# Antibody contacts with a bacterial cupin barrel

The target was a bacterial Cupin 2 conserved barrel domain protein.

Target sequence: MGKVSGVDMKSDPYAKYVIKTDIKFKPLEKITADRIIHDCPHDWFNQTLCKLNNSVVRLGIFKGEFHFHKHDNEDEFFFVLDGTFFVDYENKTIELKRHQGIVVPKGVVHRTRATKKAVVLMVELDSVTATGD

Starting antibody Fv, numbered sequentially along each chain: VH: QVQLKESGPGLVAPSQSLSITCTVSGFSLRYAIIHWVRQPPGKGLEWLGVIYFGDIKAYNSALMSRLSINRDNSKSQVFLKLNSLQTDDTAIYYCAREVDGPSKYSEYWGQGTLVTVSA VL: DIQMTQSPASLSASVGETVTITCRASENISDMLAWYQHKQGKSPQLLVYNADDLAEGVPSRFSGSGSGTQFSLKINSLQPEDFGSYYCQHRKTLVYTFGGGTKLEIK

Structure prediction before any mutation:
């Protein structure tokens, strides 16, 4: 569809992130991430891998900055599989290297950054809006 | 097209307060990241502070007791306020937008506005 | 705050020469370092971000390198438009501190 005259009504600040929420692996199916990681053409990509109870396990392949946001009702777990991943909250920056992780509690305003490709495993409730509340 | 323009008082007396307005166009201020930077005459660039979405702010520690940054999204304006002015606060003041996201980094600068602090 | 020590403070060079400017951080900043060019009467212009990523529209004769605490900006084959001041800036924290600057003058 075309633009509205004089105004860009398609301006969605979050459209630049590739977020896939479909469940990629079913119960009892082997979860394999290597092909997803190697074939990813995107600088910022987040894919739900599987469901676990009321949570989802997600794979992040990140380069760039994700905006400051919060989740009012959900904690987020981040665990670095490869590369270096940064979490900003308040006036602090936490650097996470391979095999390091952090839980960002619900209500905490934070931003994530990676200057080079980082591969991050995430766990969060399935109620999460990926771009924040 | 993205634009930022600073407007300030030009000349201000010591001990008074400085207010500079950055007026933006071509993007929504609500989600934007806006920095303030100054350059005193004959000296280098000095980063002053930043405001993010959700009114997250950070300030240069040397100035934070005198400095505040606020915004009015409906007016597309960001405000710098510096209290208790001294003559060494004379500088060209800039506002700048940092663009976040997965794409290559980009940023946009205003032209700057000269503020002179003099008795 | 993280301090950025930049050297040299001033540098004279001829058109066609290659110059290197260095910047040292007071603590590890990973590769979260930017380089700026600032010419009198103009706004600062980003040259390099993330230590070695060239900003859009910046000529390939500019290059950045380094990580951790030691960083360099190299300008190959200087052109007349390259004379001006250069600044490093860390971006490790939310406080984006500049270095003291290097004035590059024609000789």
């Amino acid at each position: 569809m075309g633009k509205v005259s004089g105004v860009d009504m398609k301006s969605d600040p979050y459209a630049k992130y590739v977020i896939k929420t479909d469940i990629k692996f079913k119960p009892l199916e082997k979860i394999t991430a290597d092909r997803i990681i190697h074939d990813c053409p995107h600088d910022w990509f987040n894919q739900t891998l599987c469901k676990l109870n009321n949570s989802v396990v997600r794979l992040g392949i990140f380069k760039g900055e994700f905006h400051f946001h919060k989740h009012d009702n959900e904690d987020e777990f981040f665990f670095v599989l490869d590369g270096t991943f940064f979490v900003d909250y308040e006036n602090k920056t936490i650097e996470l290297k391979r095999h390091q992780g952090i839980v960002v509690p619900k209500g905490v305003v934070h931003r994530t950054r990676a200057t080079k490709k980082a591969v991050v495993l995430m766990v969060e409730l399935d109620s999460v809006t990926a771009t924040g509340d | 097209q993205v634009q930022l323009k600073e407007s300030g008082p030009g000349l201000v007396a010591p001990s008074q307060s400085l207010s500079i307005t950055c007026t933006v166009s071509g993007f929504s201020l609500r989600y934007a990241i806006i920095h303030w930077v100054r350059q005193p005459p004959g000296k280098g660039l000095e980063w002053l502070g930043v405001i993010y979405f959700g009114d997250i702010k950070a300030y240069n520690s040397a100035l934070m007791s005198r400095l505040s940054i606020n915004r009015d999204n409906s007016k597309s304006q960001v405000f710098l306020k510096l209290n208790s002015l001294q003559t060494d606060d004379t500088a060209i003041y800039y506002c700048a937008r940092e663009v976040d996201g997965p794409s290559k980094y980009s940023e946009y600068w205003g032209q700057g506005t000269l503020v002179t602090v003099s008795a | 705050d993280i301090q950025m020590t930049q050297s040299p403070a001033s540098l004279s060079a001829s058109v066609g020469e290659t110059v290197t400017i260095t910047c040292r951080a007071s603590e590890n900043i990973s590769d979260m370092l930017a380089w700026y060019q600032h010419k009198q009467g103009k706004s600062p212009q980003l040259l390099v971000y993330n230590a070695d990523d060239l900003a859009e529209g910046v000529p390939s004769r500019f290059s950045g390198s380094g990580s951790g605490t030691q960083f360099s900006l190299k300008i190959n084959s200087l052109q007349p438009e390259d004379f001006g001041s250069y600044y490093c800036q860390h971006r490790k924290t939310l406080v984006y501190t500049f270095g003291g600057g290097t004035k590059l003058e024609i000789k």

All structures and outcomes were computed, not measured, with each effect judged by comparing predicted interfaces.

## Contacts with the target's loops

The first mutant, heavy-chain p.Ala58Val + light-chain p.Asn50Arg, ranked far worse than the starting design. Heavy-chain Ala58 had grazed target Asn91, and light-chain Asn50 had rested against target Thr115. Arginine may have been unwelcome near target Lys116, but the mutant could not be placed reliably enough to tell.

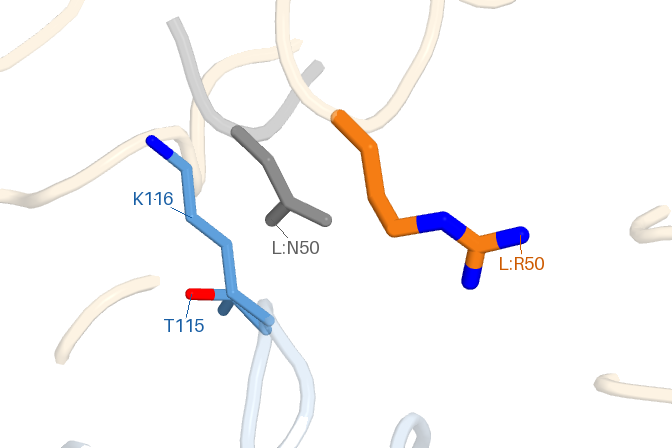
Light-chain p.Asn50Arg is shown near target Thr115 and Lys116, with the old side chain gray, the new one orange and target residues blue. In every panel, a dashed line is a polar contact in that particular model; some don't hold up in repeat predictions, and the text doesn't count them.

Heavy-chain p.Gly101Asp + light-chain p.Leu94Met gave a large predicted loss and an uncertain pose. The glycine had shared a backbone hydrogen bond with target Glu65, while the leucine lay against target Asp88 and Asn91. Added bulk and negative charge beside Glu65 were plausible liabilities, although the swaps were not separated.

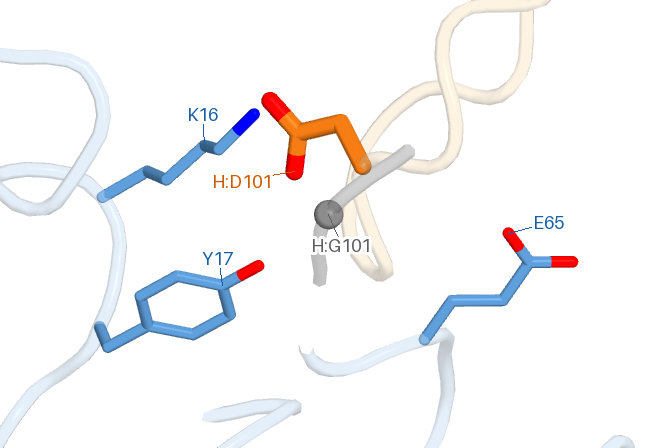
Heavy-chain p.Gly101Asp is overlaid on the earlier pose near target Lys16, Tyr17 and Glu65.

With heavy-chain p.Ile56Val + p.Asp100Ser, the antibody was predicted to bind far more weakly. The isoleucine had contacted target Phe68 and Val109, and the aspartate had held target Lys16 through a salt bridge and a backbone hydrogen bond. Serine cannot supply that charge, but no dependable pose emerged to confirm the cause.

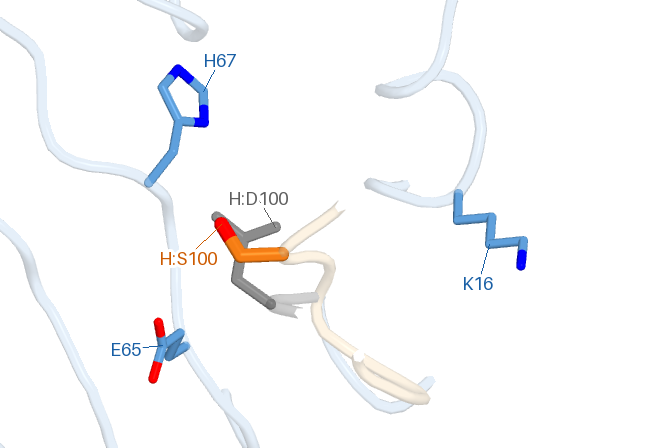
Heavy-chain p.Asp100Ser appears with target Lys16, Glu65 and His67.

Light-chain p.Ser30Pro + p.Asn50His also ranked far worse. The serine had only brushed target Phe86 and Glu95. Proline might have strained its loop, or histidine fitted poorly against target Thr115, but the new contacts could not be trusted.

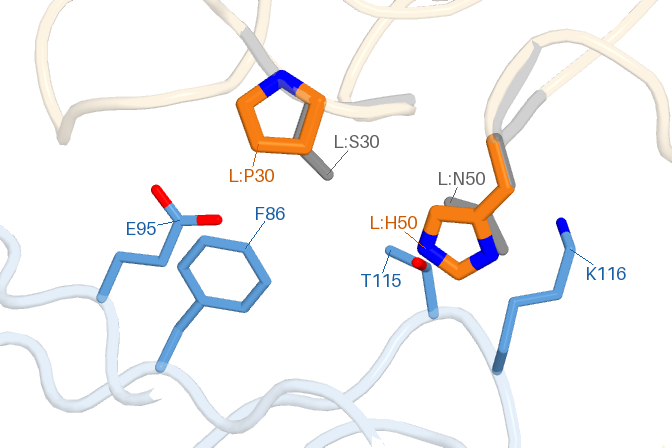
Light-chain p.Ser30Pro + p.Asn50His is overlaid on the earlier pose near target Phe86, Glu95, Thr115 and Lys116.

Heavy-chain p.Tyr31His + light-chain p.Asp31Tyr produced another large predicted loss, leaving the starting sequence as the working design. The original tyrosine had leaned on target Pro13, while the aspartate had hydrogen-bonded to target Thr115 and paired with target Lys116. Losing that charge may have mattered, though the mutant's placement was unresolved.

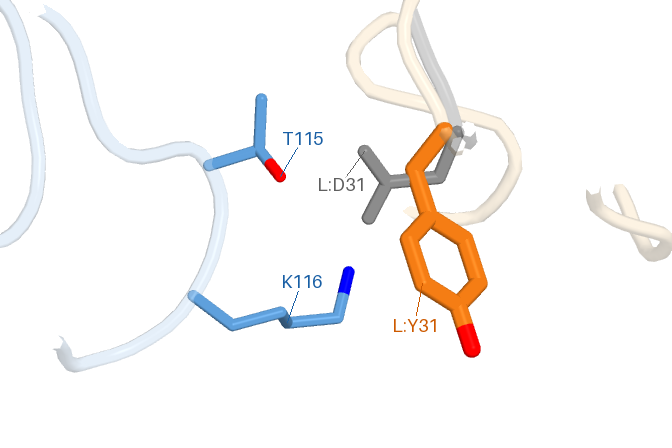
Light-chain p.Asp31Tyr is overlaid on the earlier pose near target Thr115 and Lys116.

## The surfaces around target Phe86 and Phe68

Light-chain p.Asp53Glu + p.Lys92Tyr ranked better and became the working design. Light-chain Asp53 had lacked a steady partner, whereas the longer glutamate reached target Lys63 to form a salt bridge. Light-chain Tyr92 kept the lysine's packing against target Phe86 and backbone hydrogen bond to target Arg113. It exchanged a salt bridge to target Glu95 for a hydrogen bond and added a backbone bond to target Thr93. A ring bearing a hydroxyl seemed suited to this partly aromatic, partly acidic patch, but either swap could have supplied the gain.

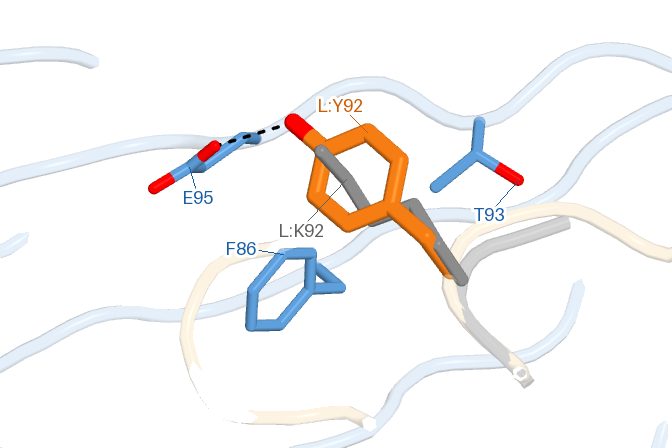
Light-chain p.Lys92Tyr appears with target Phe86, Thr93 and Glu95.

Heavy-chain p.Ile56Val + light-chain p.Met32Val was predicted to bind more tightly, and both swaps were carried forward. Heavy-chain Val56 retained target Phe68 but lost Val109; light-chain Val32 retained target Phe86 and Thr115 but lost Arg113. Meanwhile, light-chain Asn50 gained hydrogen bonds involving backbone atoms with target Thr115 and Lys116, suggesting that a compact neighbour let it settle closer. Heavy-chain Val56, earlier part of a large loss, was evidently tolerable here.

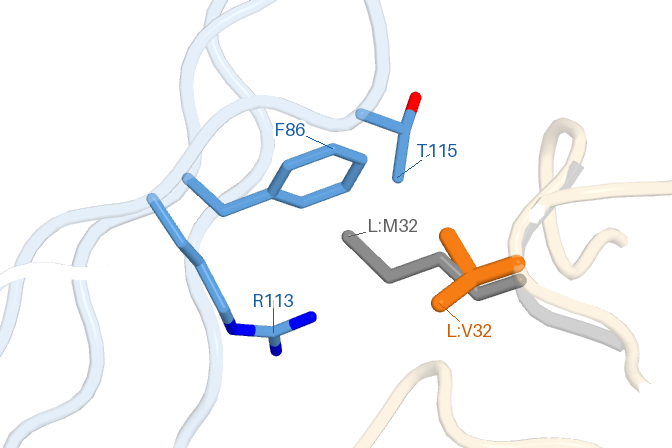
Light-chain p.Met32Val appears with target Phe86, Arg113 and Thr115.

Heavy-chain p.Tyr52Met + light-chain p.Asp52Tyr brought a predicted loss. Methionine preserved contact with target Phe68 but not Arg111, whose flat charged group can favor an aromatic partner. The light-chain tyrosine replaced a salt bridge to target Lys116 with packing alone. Nearby heavy-chain contacts also shifted, leaving several possible causes.

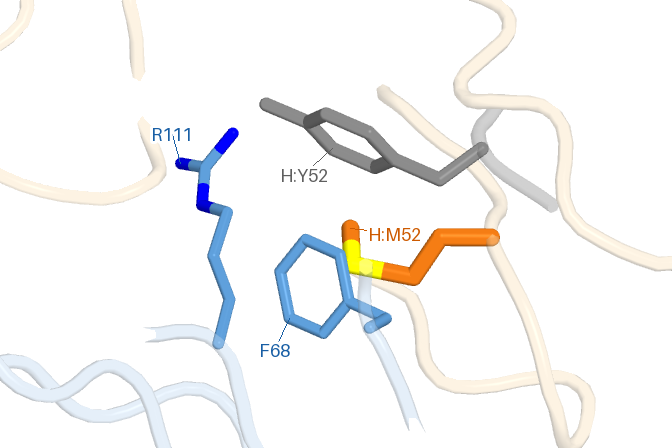
Heavy-chain p.Tyr52Met appears with target Phe68 and Arg111.

## CDR-H3 and CDR-L3

Heavy-chain p.Ser103Gly + p.Tyr105Gln yielded a predicted gain and entered the working design. Neither original residue had touched the target steadily. The glycine now made a backbone-to-backbone hydrogen bond with target Lys63, and the glutamine grazed target Glu65. Glycine's flexibility may have helped the loop fit, as might removal of the bulky tyrosine.

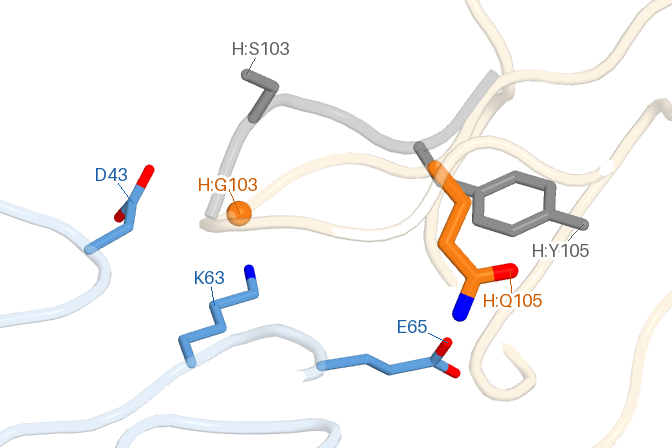
Heavy-chain p.Ser103Gly + p.Tyr105Gln appears near target Asp43, Lys63 and Glu65, with the old binder overlaid on the new pose.

Heavy-chain p.Ile33Thr + light-chain p.Leu94Tyr ranked worse. Heavy-chain position 33 had no stable contact in either form. The tyrosine kept the leucine's contacts with target Phe68 and Asp88, reached target Asn91 and Lys92, and hydrogen-bonded to the backbone of target Tyr89. These added contacts did not explain the loss.

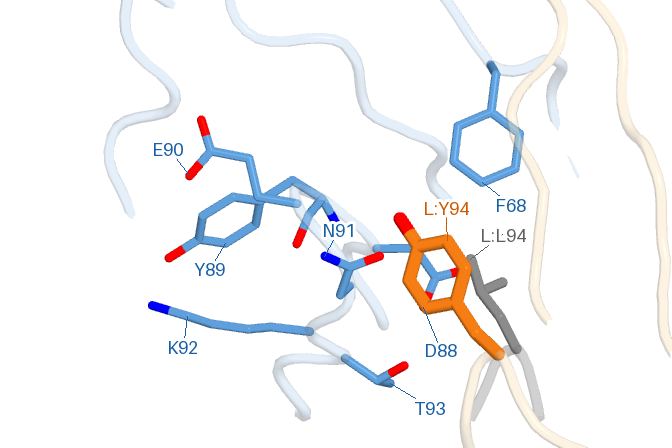
Light-chain p.Leu94Tyr appears with target Phe68 and the stretch from Asp88 to Thr93.

The mutant carrying heavy-chain p.Asp100Ala + light-chain p.Arg91Thr was predicted to bind more weakly. Alanine gave up both bonds to target Lys16 and instead lay against target Glu65. Threonine preserved the backbone bond to target Arg113, so the clearest change was in the heavy chain, although that did not establish the cause.

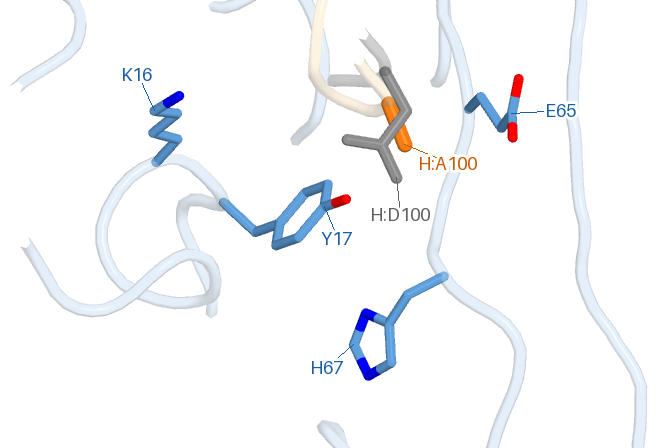
Heavy-chain p.Asp100Ala appears with target Lys16, Tyr17, Glu65 and His67.

Heavy-chain p.Gly54Pro + p.Asp100Ala left the ranking essentially unchanged and was not retained. Alanine again traded target Lys16 for Glu65, proline brushed target Phe68, and heavy-chain Tyr52 gained a hydrogen bond to target Arg111. Either the salt bridge was dispensable, implicating light-chain Thr91 in the previous loss, or proline compensated for its absence.

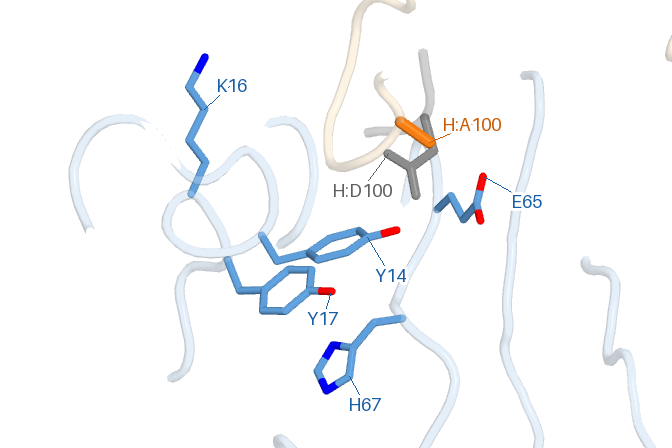
Heavy-chain p.Asp100Ala appears with target Tyr14, Lys16, Tyr17, Glu65 and His67.

For light-chain p.Tyr92Phe + p.Leu94Phe, the result was a predicted loss. Light-chain Phe92 still met target Phe86 and Glu95 but lacked the hydroxyl to hydrogen-bond with the latter, and its backbone bond moved from target Arg113 to Thr93. Light-chain Phe94 added contact with target Asn91, while heavy-chain packing around target Phe68 rearranged. Either the missing hydroxyl or the extra bulk could have been responsible.

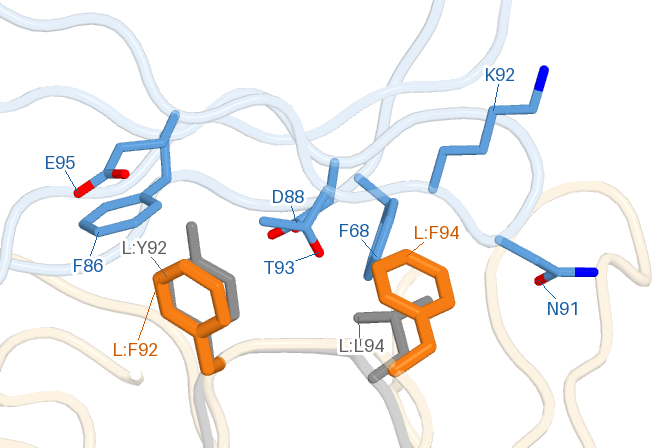
Light-chain p.Tyr92Phe + p.Leu94Phe appears with target residues including Phe68, Phe86, Asn91, Thr93 and Glu95.

## The first and second CDRs and their neighbours

Heavy-chain p.Ile33Thr + light-chain p.Ile29Val ranked about level with the working design and was set aside. Neither position engaged the target steadily before or after. This tolerance of threonine pointed to light-chain Tyr94 as the likelier cause of their earlier joint loss.

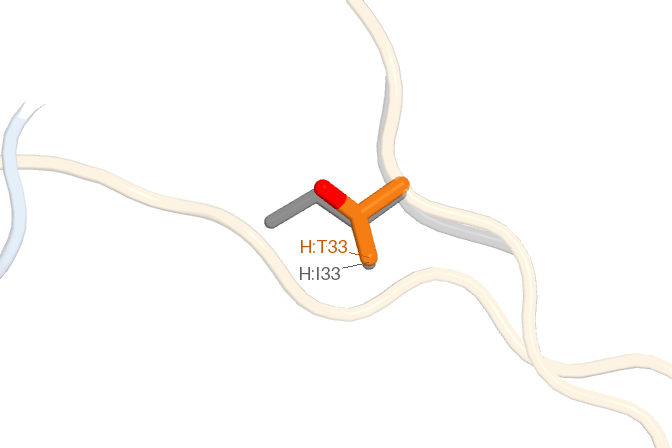
Heavy-chain p.Ile33Thr is shown with no target residue close enough to draw.

The double reversion heavy-chain p.Gly103Ser + light-chain p.Val32Met ranked worse. Serine lost the backbone bond to target Lys63. Methionine regained target Arg113, but light-chain Asn50 lost its bonds to target Thr115 and Lys116, and light-chain Glu53 lost a salt bridge to that same lysine. The asparagine's bonds had thus appeared with valine and disappeared without it.

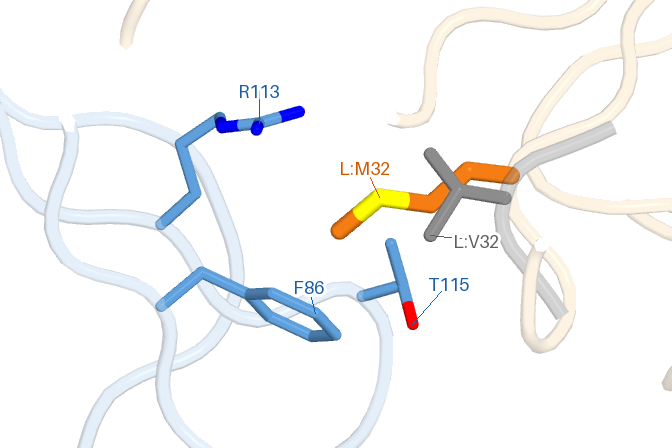
Light-chain p.Val32Met appears with target Phe86, Arg113 and Thr115.

Heavy-chain p.Lys57Tyr + p.Gly103Ser made no appreciable predicted difference and was not kept. Tyrosine, like lysine, only skimmed target Asn91, and serine again gave up the bond to target Lys63. Unless tyrosine compensated, that bond mattered little, making light-chain Met32 the more probable source of the preceding loss.

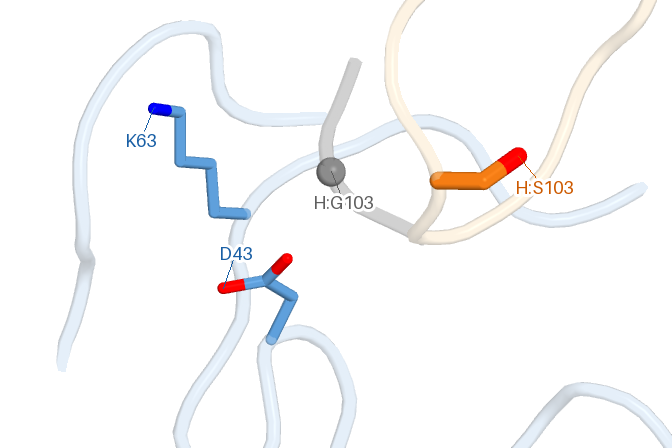
Heavy-chain p.Gly103Ser appears with target Asp43 and Lys63.

Heavy-chain p.Tyr52Arg + light-chain p.Thr93Asn was predicted to bind more weakly. Arginine kept target Phe68 and hydrogen-bonded to the backbone of target Glu90, but lost the like-charged target Arg111. The light-chain swap left faint contacts with target Thr93 and Arg113 unchanged. As with methionine at heavy-chain position 52, heavy-chain Tyr31 left target Pro13 and heavy-chain Val56 left target Phe68, suggesting that the replaced tyrosine had helped seat these loops.

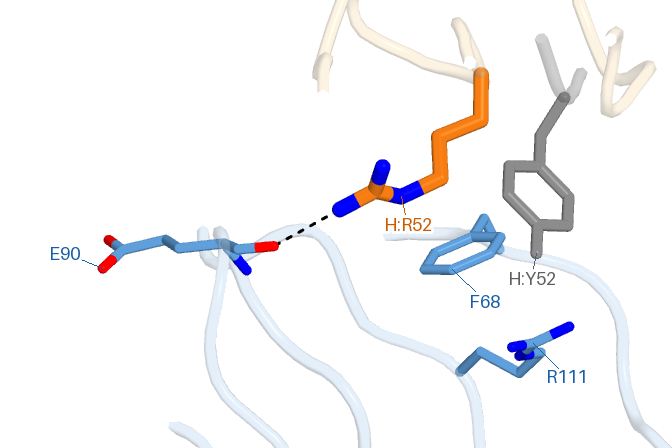
Heavy-chain p.Tyr52Arg appears with target Phe68, Glu90 and Arg111.

## The interface as a whole

The best design combined heavy-chain p.Ile56Val + p.Ser103Gly + p.Tyr105Gln with light-chain p.Met32Val + p.Asp53Glu + p.Lys92Tyr. It ranked far better than the start, and its interface was predicted with confidence.

Final sequence: VH: QVQLKESGPGLVAPSQSLSITCTVSGFSLRYAIIHWVRQPPGKGLEWLGVIYFGDVKAYNSALMSRLSINRDNSKSQVFLKLNSLQTDDTAIYYCAREVDGPGKQSEYWGQGTLVTVSA VL: DIQMTQSPASLSASVGETVTITCRASENISDVLAWYQHKQGKSPQLLVYNADELAEGVPSRFSGSGSGTQFSLKINSLQPEDFGSYYCQHRYTLVYTFGGGTKLEIK

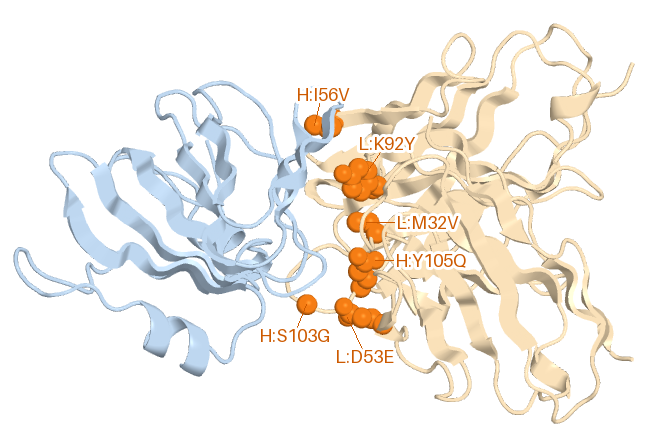
The final complex shows the target in pale blue and the binder in pale orange, with side chains that differ from the start as orange spheres.

In the light chain, the predictions favored acidic residues at positions 31, 52 and 53 facing target Lys116, with Glu53 also reaching target Lys63. They favored compact Val32 and hydrogen-bonding Asn50 against target Thr115, and Tyr92 across target Phe86 and Glu95. In the heavy chain, they favored aromatic Tyr52 against target Phe68 and Arg111, Gly101 bonded to the backbone of target Glu65, and Pro102, never varied, against target Tyr17 and Trp44. Heavy-chain Asp100 and Gly103 appeared more negotiable.

Because swaps came in pairs, these preferences remained inferences. The predictions argued against aromatic bulk at light-chain position 94, methionine at light-chain position 32, larger residues at light-chain position 50, removal of the acids facing target Lys116, and replacement of heavy-chain Tyr52 or Gly101.